Side-chain preferences of a nanobody against a clostridial DUF1659 protein

A site built from helix, strand and loop presents a mixed chemical problem: its hydrocarbon side chains favor burial, while its amides and backbone groups give up water at a cost. The target here, a DUF1659 domain-containing protein from Clostridium, offered such a site to a nanobody. None of these binders was made or assayed, and all structures and binding effects are predictions.

Target sequence: MAVTSNINKRQLSLNYATLNSKGKQINKSINFKNIDTAASLDNIYYIGNEISKLLSVTISNIATVDNSTITA

Starting binder: QVQLQESGGGLVQAGGSLRLSCAASGSISSFNIMGWYRQAPGKEREFVAAIIFGTELKYRDSVKGRFTISRDNAKNTVYLQMNSLKPEDTAVYYCAAIKLYGNGLPLYWGQGTQVTVSS

Folding the sequences together gives this model.
Amino acid sequence: MAVTSNINKRQLSLNYATLNSKGKQINKSINFKNIDTAASLDNIYYIGNEISKLLSVTISNIATVDNSTITA
Amino acid sequence: QVQLQESGGGLVQAGGSLRLSCAASGSISSFNIMGWYRQAPGKEREFVAAIIFGTELKYRDSVKGRFTISRDNAKNTVYLQMNSLKPEDTAVYYCAAIKLYGNGLPLYWGQGTQVTVSS
Repeated sequence: MAVTSNINKRQLSLNYATLNSKGKQINKSINFKNIDTAASLDNIYYIGNEISKLLSVTISNIATVDNSTITA
Repeated sequence: QVQLQESGGGLVQAGGSLRLSCAASGSISSFNIMGWYRQAPGKEREFVAAIIFGTELKYRDSVKGRFTISRDNAKNTVYLQMNSLKPEDTAVYYCAAIKLYGNGLPLYWGQGTQVTVSS
């Protein structure tokens, strides 16, 4: 019995650090739902960096959050 | 296909004001981010101001208190009110937008509008 997996939903997460009103570093995320699951990681990375420039934030990392369907 | 069209640029004396407009070909309420960049001759394009749809506004530090970004959803338009203009604000100003729909995470650019601030 072959079990397979297929990504059916993808989000882009831009994670960055900023300072709160007390000057303490906190972590924040900007999330974009419904990313094309066929988009290359190179394109996702490029877009994430362009967004960081647009927002003038220093990105800690660029990540995807994927939901996968498992079938037999 | 989204198209962005800037207008409102021009020549102004230092201390003056201009209002830039960016009209979108579709509903701006479906965008994640809309904002403004600028590029002066011989320099890289730099961030000016943005609306993150979810009610956050961000500004480049050097323009805070002088520039205001706003939107009119009924007109599918984003504005940049520029007050107390300085010669260092001279640049081509570009409108940019990111929309969830489409291949990948499309980033759209306008053609730019020239802002020139004379001393």

Numbering is sequential along each chain and follows no antibody scheme. Initially, binder N32 and I33 in CDR1 and L100 in CDR3 met target F32. I33 also reached target I51, L100 reached target I35, and binder L105 lay against target I47. In the framework, Y37 hydrogen-bonded to the target backbone at K53 and L54, and F47 covered target L54, L55 and S56. Each round was compared with the baseline, the best design up to that point.

In round 1, L100→R in CDR3 produced looser predicted binding than the baseline. Leucine had rested against target F32 and I35, whereas the arginine variant could not be placed reliably. A charged group was probably unsuited to these nonpolar neighbors.

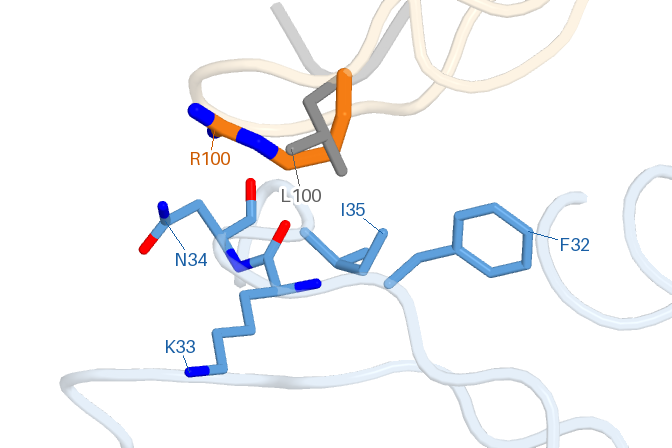
L100→R overlaid on the earlier pose near target F32, K33, N34 and I35, with the old side chain gray, the new one orange and target residues blue. In every panel, a dashed line is a polar contact in that particular model; a bond that most other predictions lack is treated as absent in the text.

Following F53→N in CDR2 in round 2, the binder was predicted to bind more strongly. Phenylalanine had made no steady contact, but asparagine hydrogen-bonded to the backbone of target N31, suggesting that this strand suited a polar partner. Binder K58 also gained contact with target V57, L105 reached target I51, and the N103 backbone bonded to target N43. The substitution was carried forward.

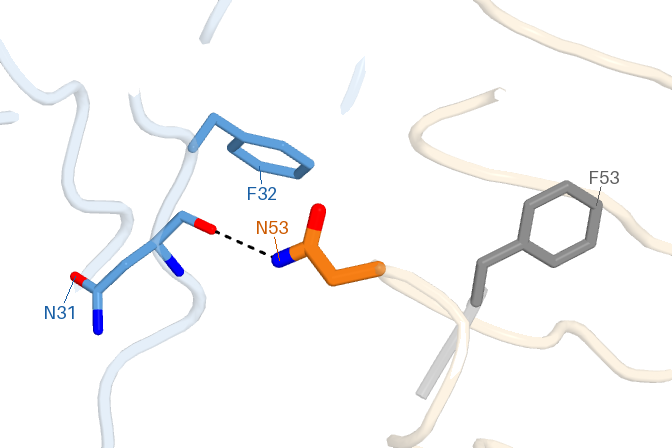
F53→N beside target N31 and F32.

Swapped into the baseline in round 3, N32→W in CDR1 impaired modelled binding. Tryptophan extended beyond target F32 to I35 and I51, and binder N53 gained target F32. However, binder L100, L105 and F47 lost target F32, I51 and L55, respectively. The bulky ring may have displaced better-fitting neighbors.

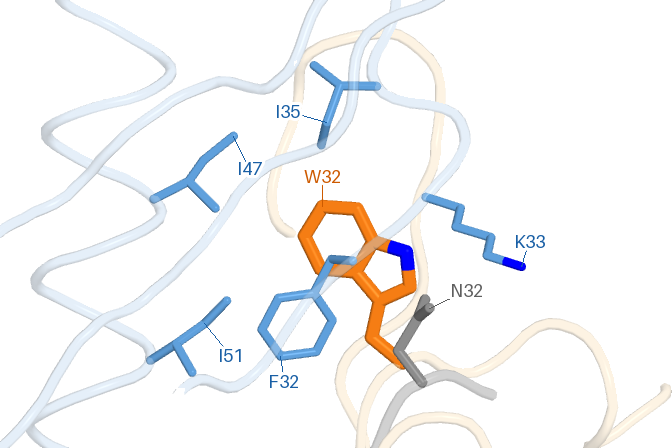
N32→W among target F32, I35, I47 and I51.

In round 4, L105→V in CDR3 gave looser computed binding. Leucine had spanned I47 and I51 on the target helix, while valine retained only I47. Being one carbon shorter, it apparently lacked the reach to cover both turns.

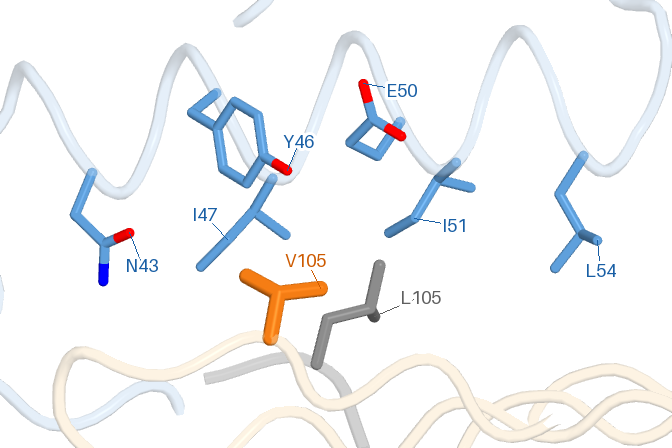
L105→V facing target I47, E50 and I51.

After N53→Q in round 5, the binder was expected to bind about as strongly as before. Glutamine exchanged the hydrogen bond to target N31 for contact with target F32, and binder N103 lost its backbone bond to target N43. Neither bond therefore seemed indispensable. The baseline kept N53.

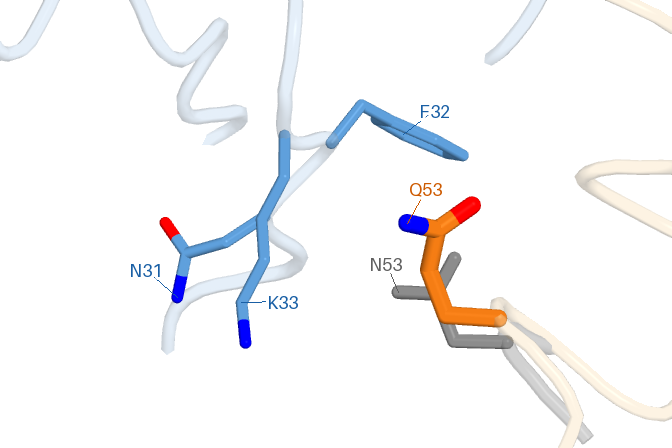
N53→Q beside target N31, F32 and K33.

Introduced together in round 6, N32→D and I33→L in CDR1 impaired predicted binding. Aspartate kept target F32 and added a hydrogen bond to target N34. Isoleucine had bridged target F32 and L55 in this baseline, but leucine held only L55. Binder F47, K58 and L105 also lost target S56, V57 and I51, respectively. Lost packing may have outweighed the new bond, although neither substitution was isolated.

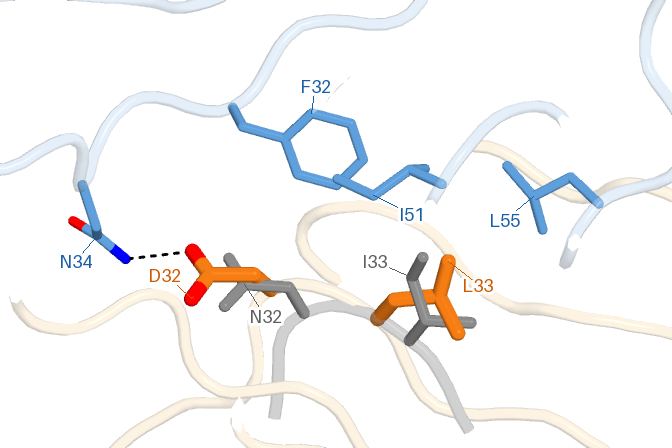
N32→D and I33→L near target F32, N34, I51 and L55.

In round 7, L100→R, now alongside N53, produced far looser modelled binding. Leucine had contacted target F32, I35 and I47, and arginine again left no dependable binding geometry. The cost of burying a charge in this hydrophobic cluster was the likely cause.

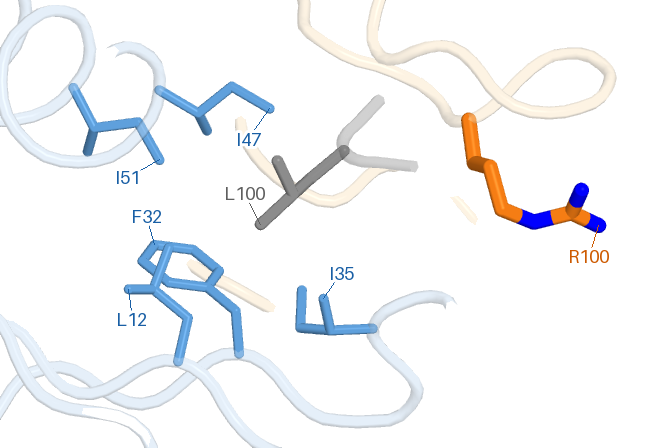
L100→R overlaid on the earlier pose among target L12, F32, I35, I47 and I51.

Following N103→W in CDR3 in round 8, predicted binding was about as strong as before. The backbone hydrogen bond to target N43 gave way to contact with A39 in a target loop, possibly an even exchange. N103 was retained.

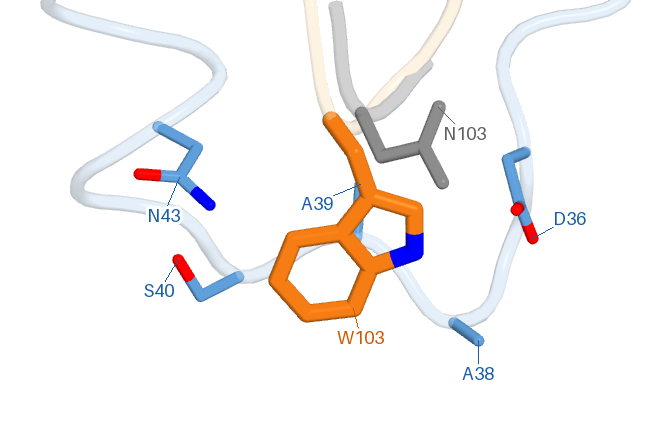
N103→W near target D36, A39 and N43.

Placed in the baseline in round 9, I33→L in CDR1 and I98→M in CDR3 weakened computed binding. L33 again held target L55 without F32, while position 98 moved from target L54 to F32 and I51. Binder K58 shifted from target V57 to I30, F47 lost target S56, and N103 lost its bond to target N43. Both leucine-containing pairs had thus fared worse, which implicated L33 without establishing it as the cause.

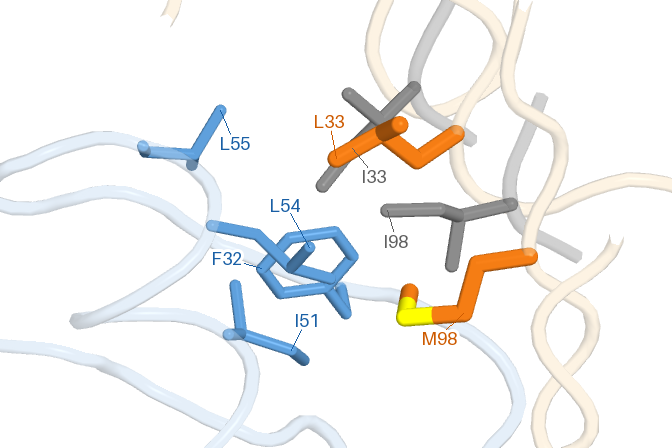
I33→L and I98→M against target F32, I51, L54 and L55.

In round 10, N53→M produced far looser predicted binding. Asparagine had bonded to the target N31 backbone, and the methionine variant had no reliable placement. Because glutamine was tolerated at a similar length, loss of polarity was a more plausible explanation than size.

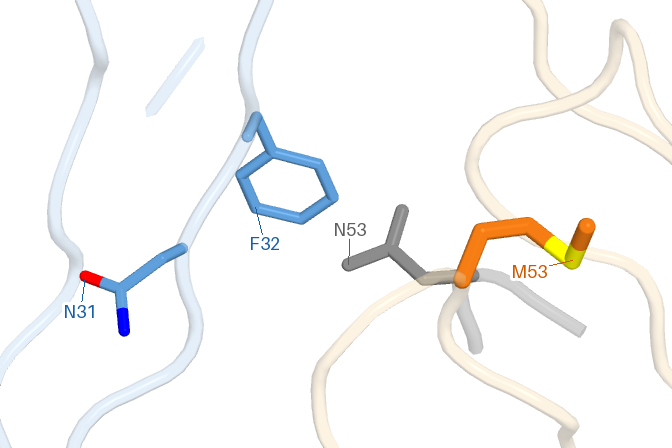
N53→M beside target N31 and F32.

After I33→N in round 11, the binder was expected to bind far more weakly. Isoleucine had joined target F32 and L55, whereas asparagine left the complex poorly defined. The amide that suited position 53 was presumably costly to desolvate between these nonpolar side chains.

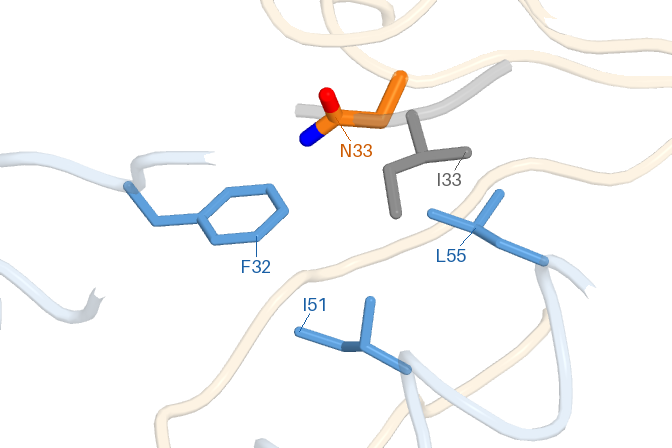
I33→N overlaid on the earlier pose near target F32, I51 and L55.

Swapped into the baseline in round 12, L100→I boosted predicted binding. Leucine had met target F32, I35 and I47, while isoleucine met F32 and I51. Binder N53 gained target F32, and N103 lost its bond to target N43. Branching nearer the backbone may have fitted the space between target strand and helix better. I100 was carried forward with N53.

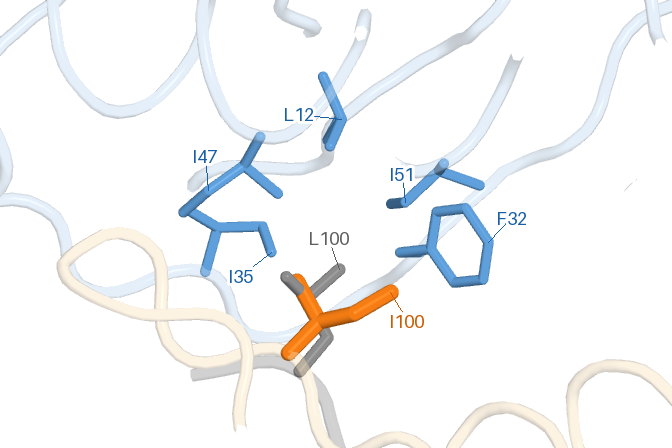
L100→I among target L12, F32, I35, I47 and I51.

In round 13, I33→M with N53→V gave far looser modelled binding. Binder I33 had bridged target F32 and L55, and N53 had engaged target N31 and F32. With both replaced, the binder could not be positioned with confidence, and this round alone could not apportion the loss.

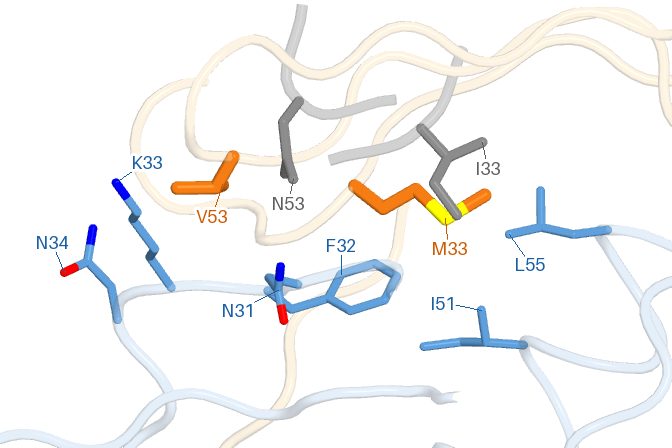
I33→M and N53→V near target N31, F32, I51 and L55.

Following I33→M alone in round 14, the binder was predicted to bind more weakly. Methionine kept target L55 but lost F32, while binder I98 and I100 lost target L54 and I51, respectively. New hydrogen bonds from binder N32 and N53 to the target K33 backbone apparently did not compensate. The loss was milder than in round 13, suggesting that nonpolar V53 had added to the damage there.

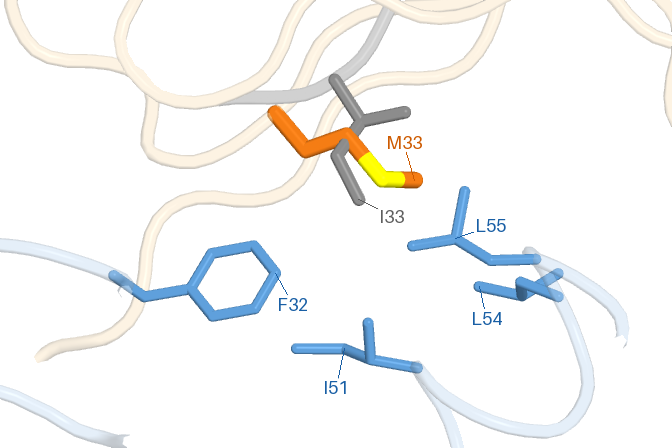
I33→M against target F32, I51, L54 and L55.

Introduced together in round 15, Y101→L and L107→V in CDR3 boosted computed binding. Position 101 went from grazing target D36 to grazing target I47, and position 107 remained at the fringe of target L54. These marginal contacts did not explain the gain. The loop may have settled differently, since binder I100 gained target I35 and the G102 backbone bonded to target N43. Both substitutions entered the baseline, their separate contributions unresolved.

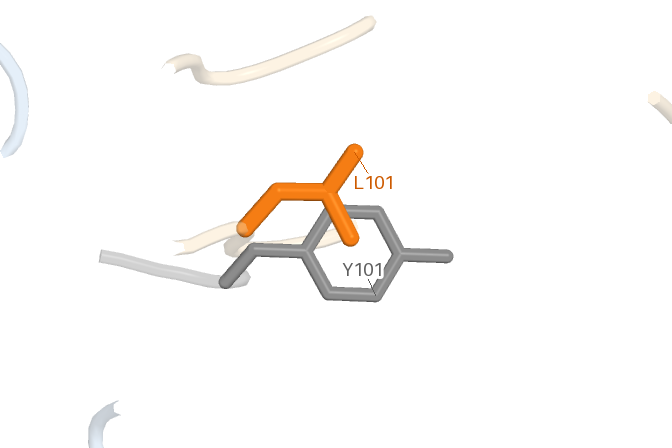
Y101→L, with no target residue close enough to be drawn.

In round 16, L101→I with L105→P produced far looser predicted binding. Position 101 still only brushed target I47. L105 had covered target I47, E50 and I51, but proline retained only I47. Its short reach and constrained backbone were plausible causes, consistent with round 4, although a contribution from I101 could not be excluded.

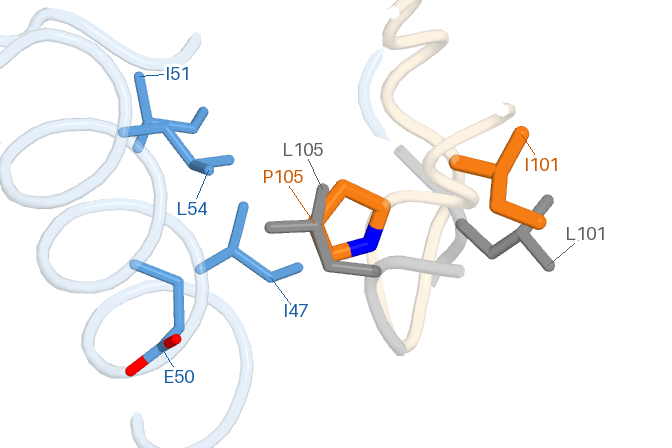
L101→I and L105→P near target I47, E50, I51 and L54.

After G102→S in CDR3 in round 17, the binder was expected to bind about as strongly as before. Serine preserved the backbone hydrogen bond to target N43 and added contacts with target D36 and A39. As in round 8, touching this loop brought no evident advantage, and G102 was retained.

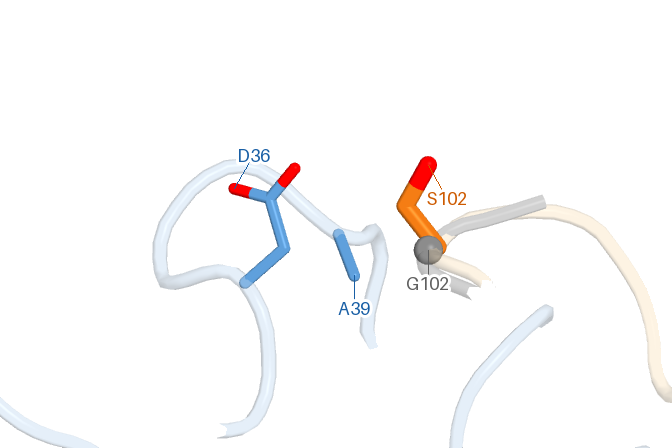
G102→S beside target D36 and A39.

The best design overall was that of round 15, which combined F53→N, L100→I, Y101→L and L107→V. It was predicted to bind far more strongly than the starting binder, with a confidently modelled interface.

Final binder: QVQLQESGGGLVQAGGSLRLSCAASGSISSFNIMGWYRQAPGKEREFVAAIINGTELKYRDSVKGRFTISRDNAKNTVYLQMNSLKPEDTAVYYCAAIKILGNGLPVYWGQGTQVTVSS

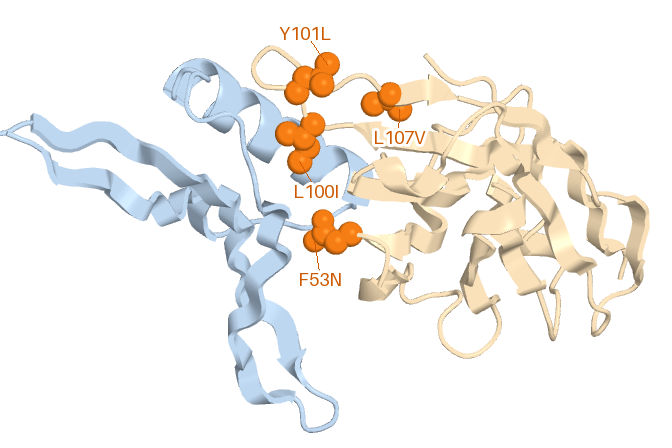
The final complex, with the target pale blue, the binder pale orange and side chains that differ from the start as orange spheres.

Taken together, the predictions favored well-fitted aliphatic side chains over the target's hydrophobic patch of F32, I35, I47, I51 and L55. Binder position 33 did best with isoleucine bridging target F32 and L55, position 100 with isoleucine between strand and helix, and position 105 with a leucine long enough to span target I47 and I51. Position 53 favored an amide, asparagine or glutamine, beside the target strand. Binder Y37, F47, I52, K58 and I98 supplied further contacts around target L54 to V57, although none was varied alone. L101 and V107 were favored as a pair, while positions 102 and 103 tolerated the substitutions tried.

The predictions disfavored arginine at binder position 100, a polar or flexible replacement at 33, tryptophan at 32, a shortened side chain at 105 and hydrophobic residues at 53. Added contacts or hydrogen bonds generally did not pay when they came at the expense of the central packing.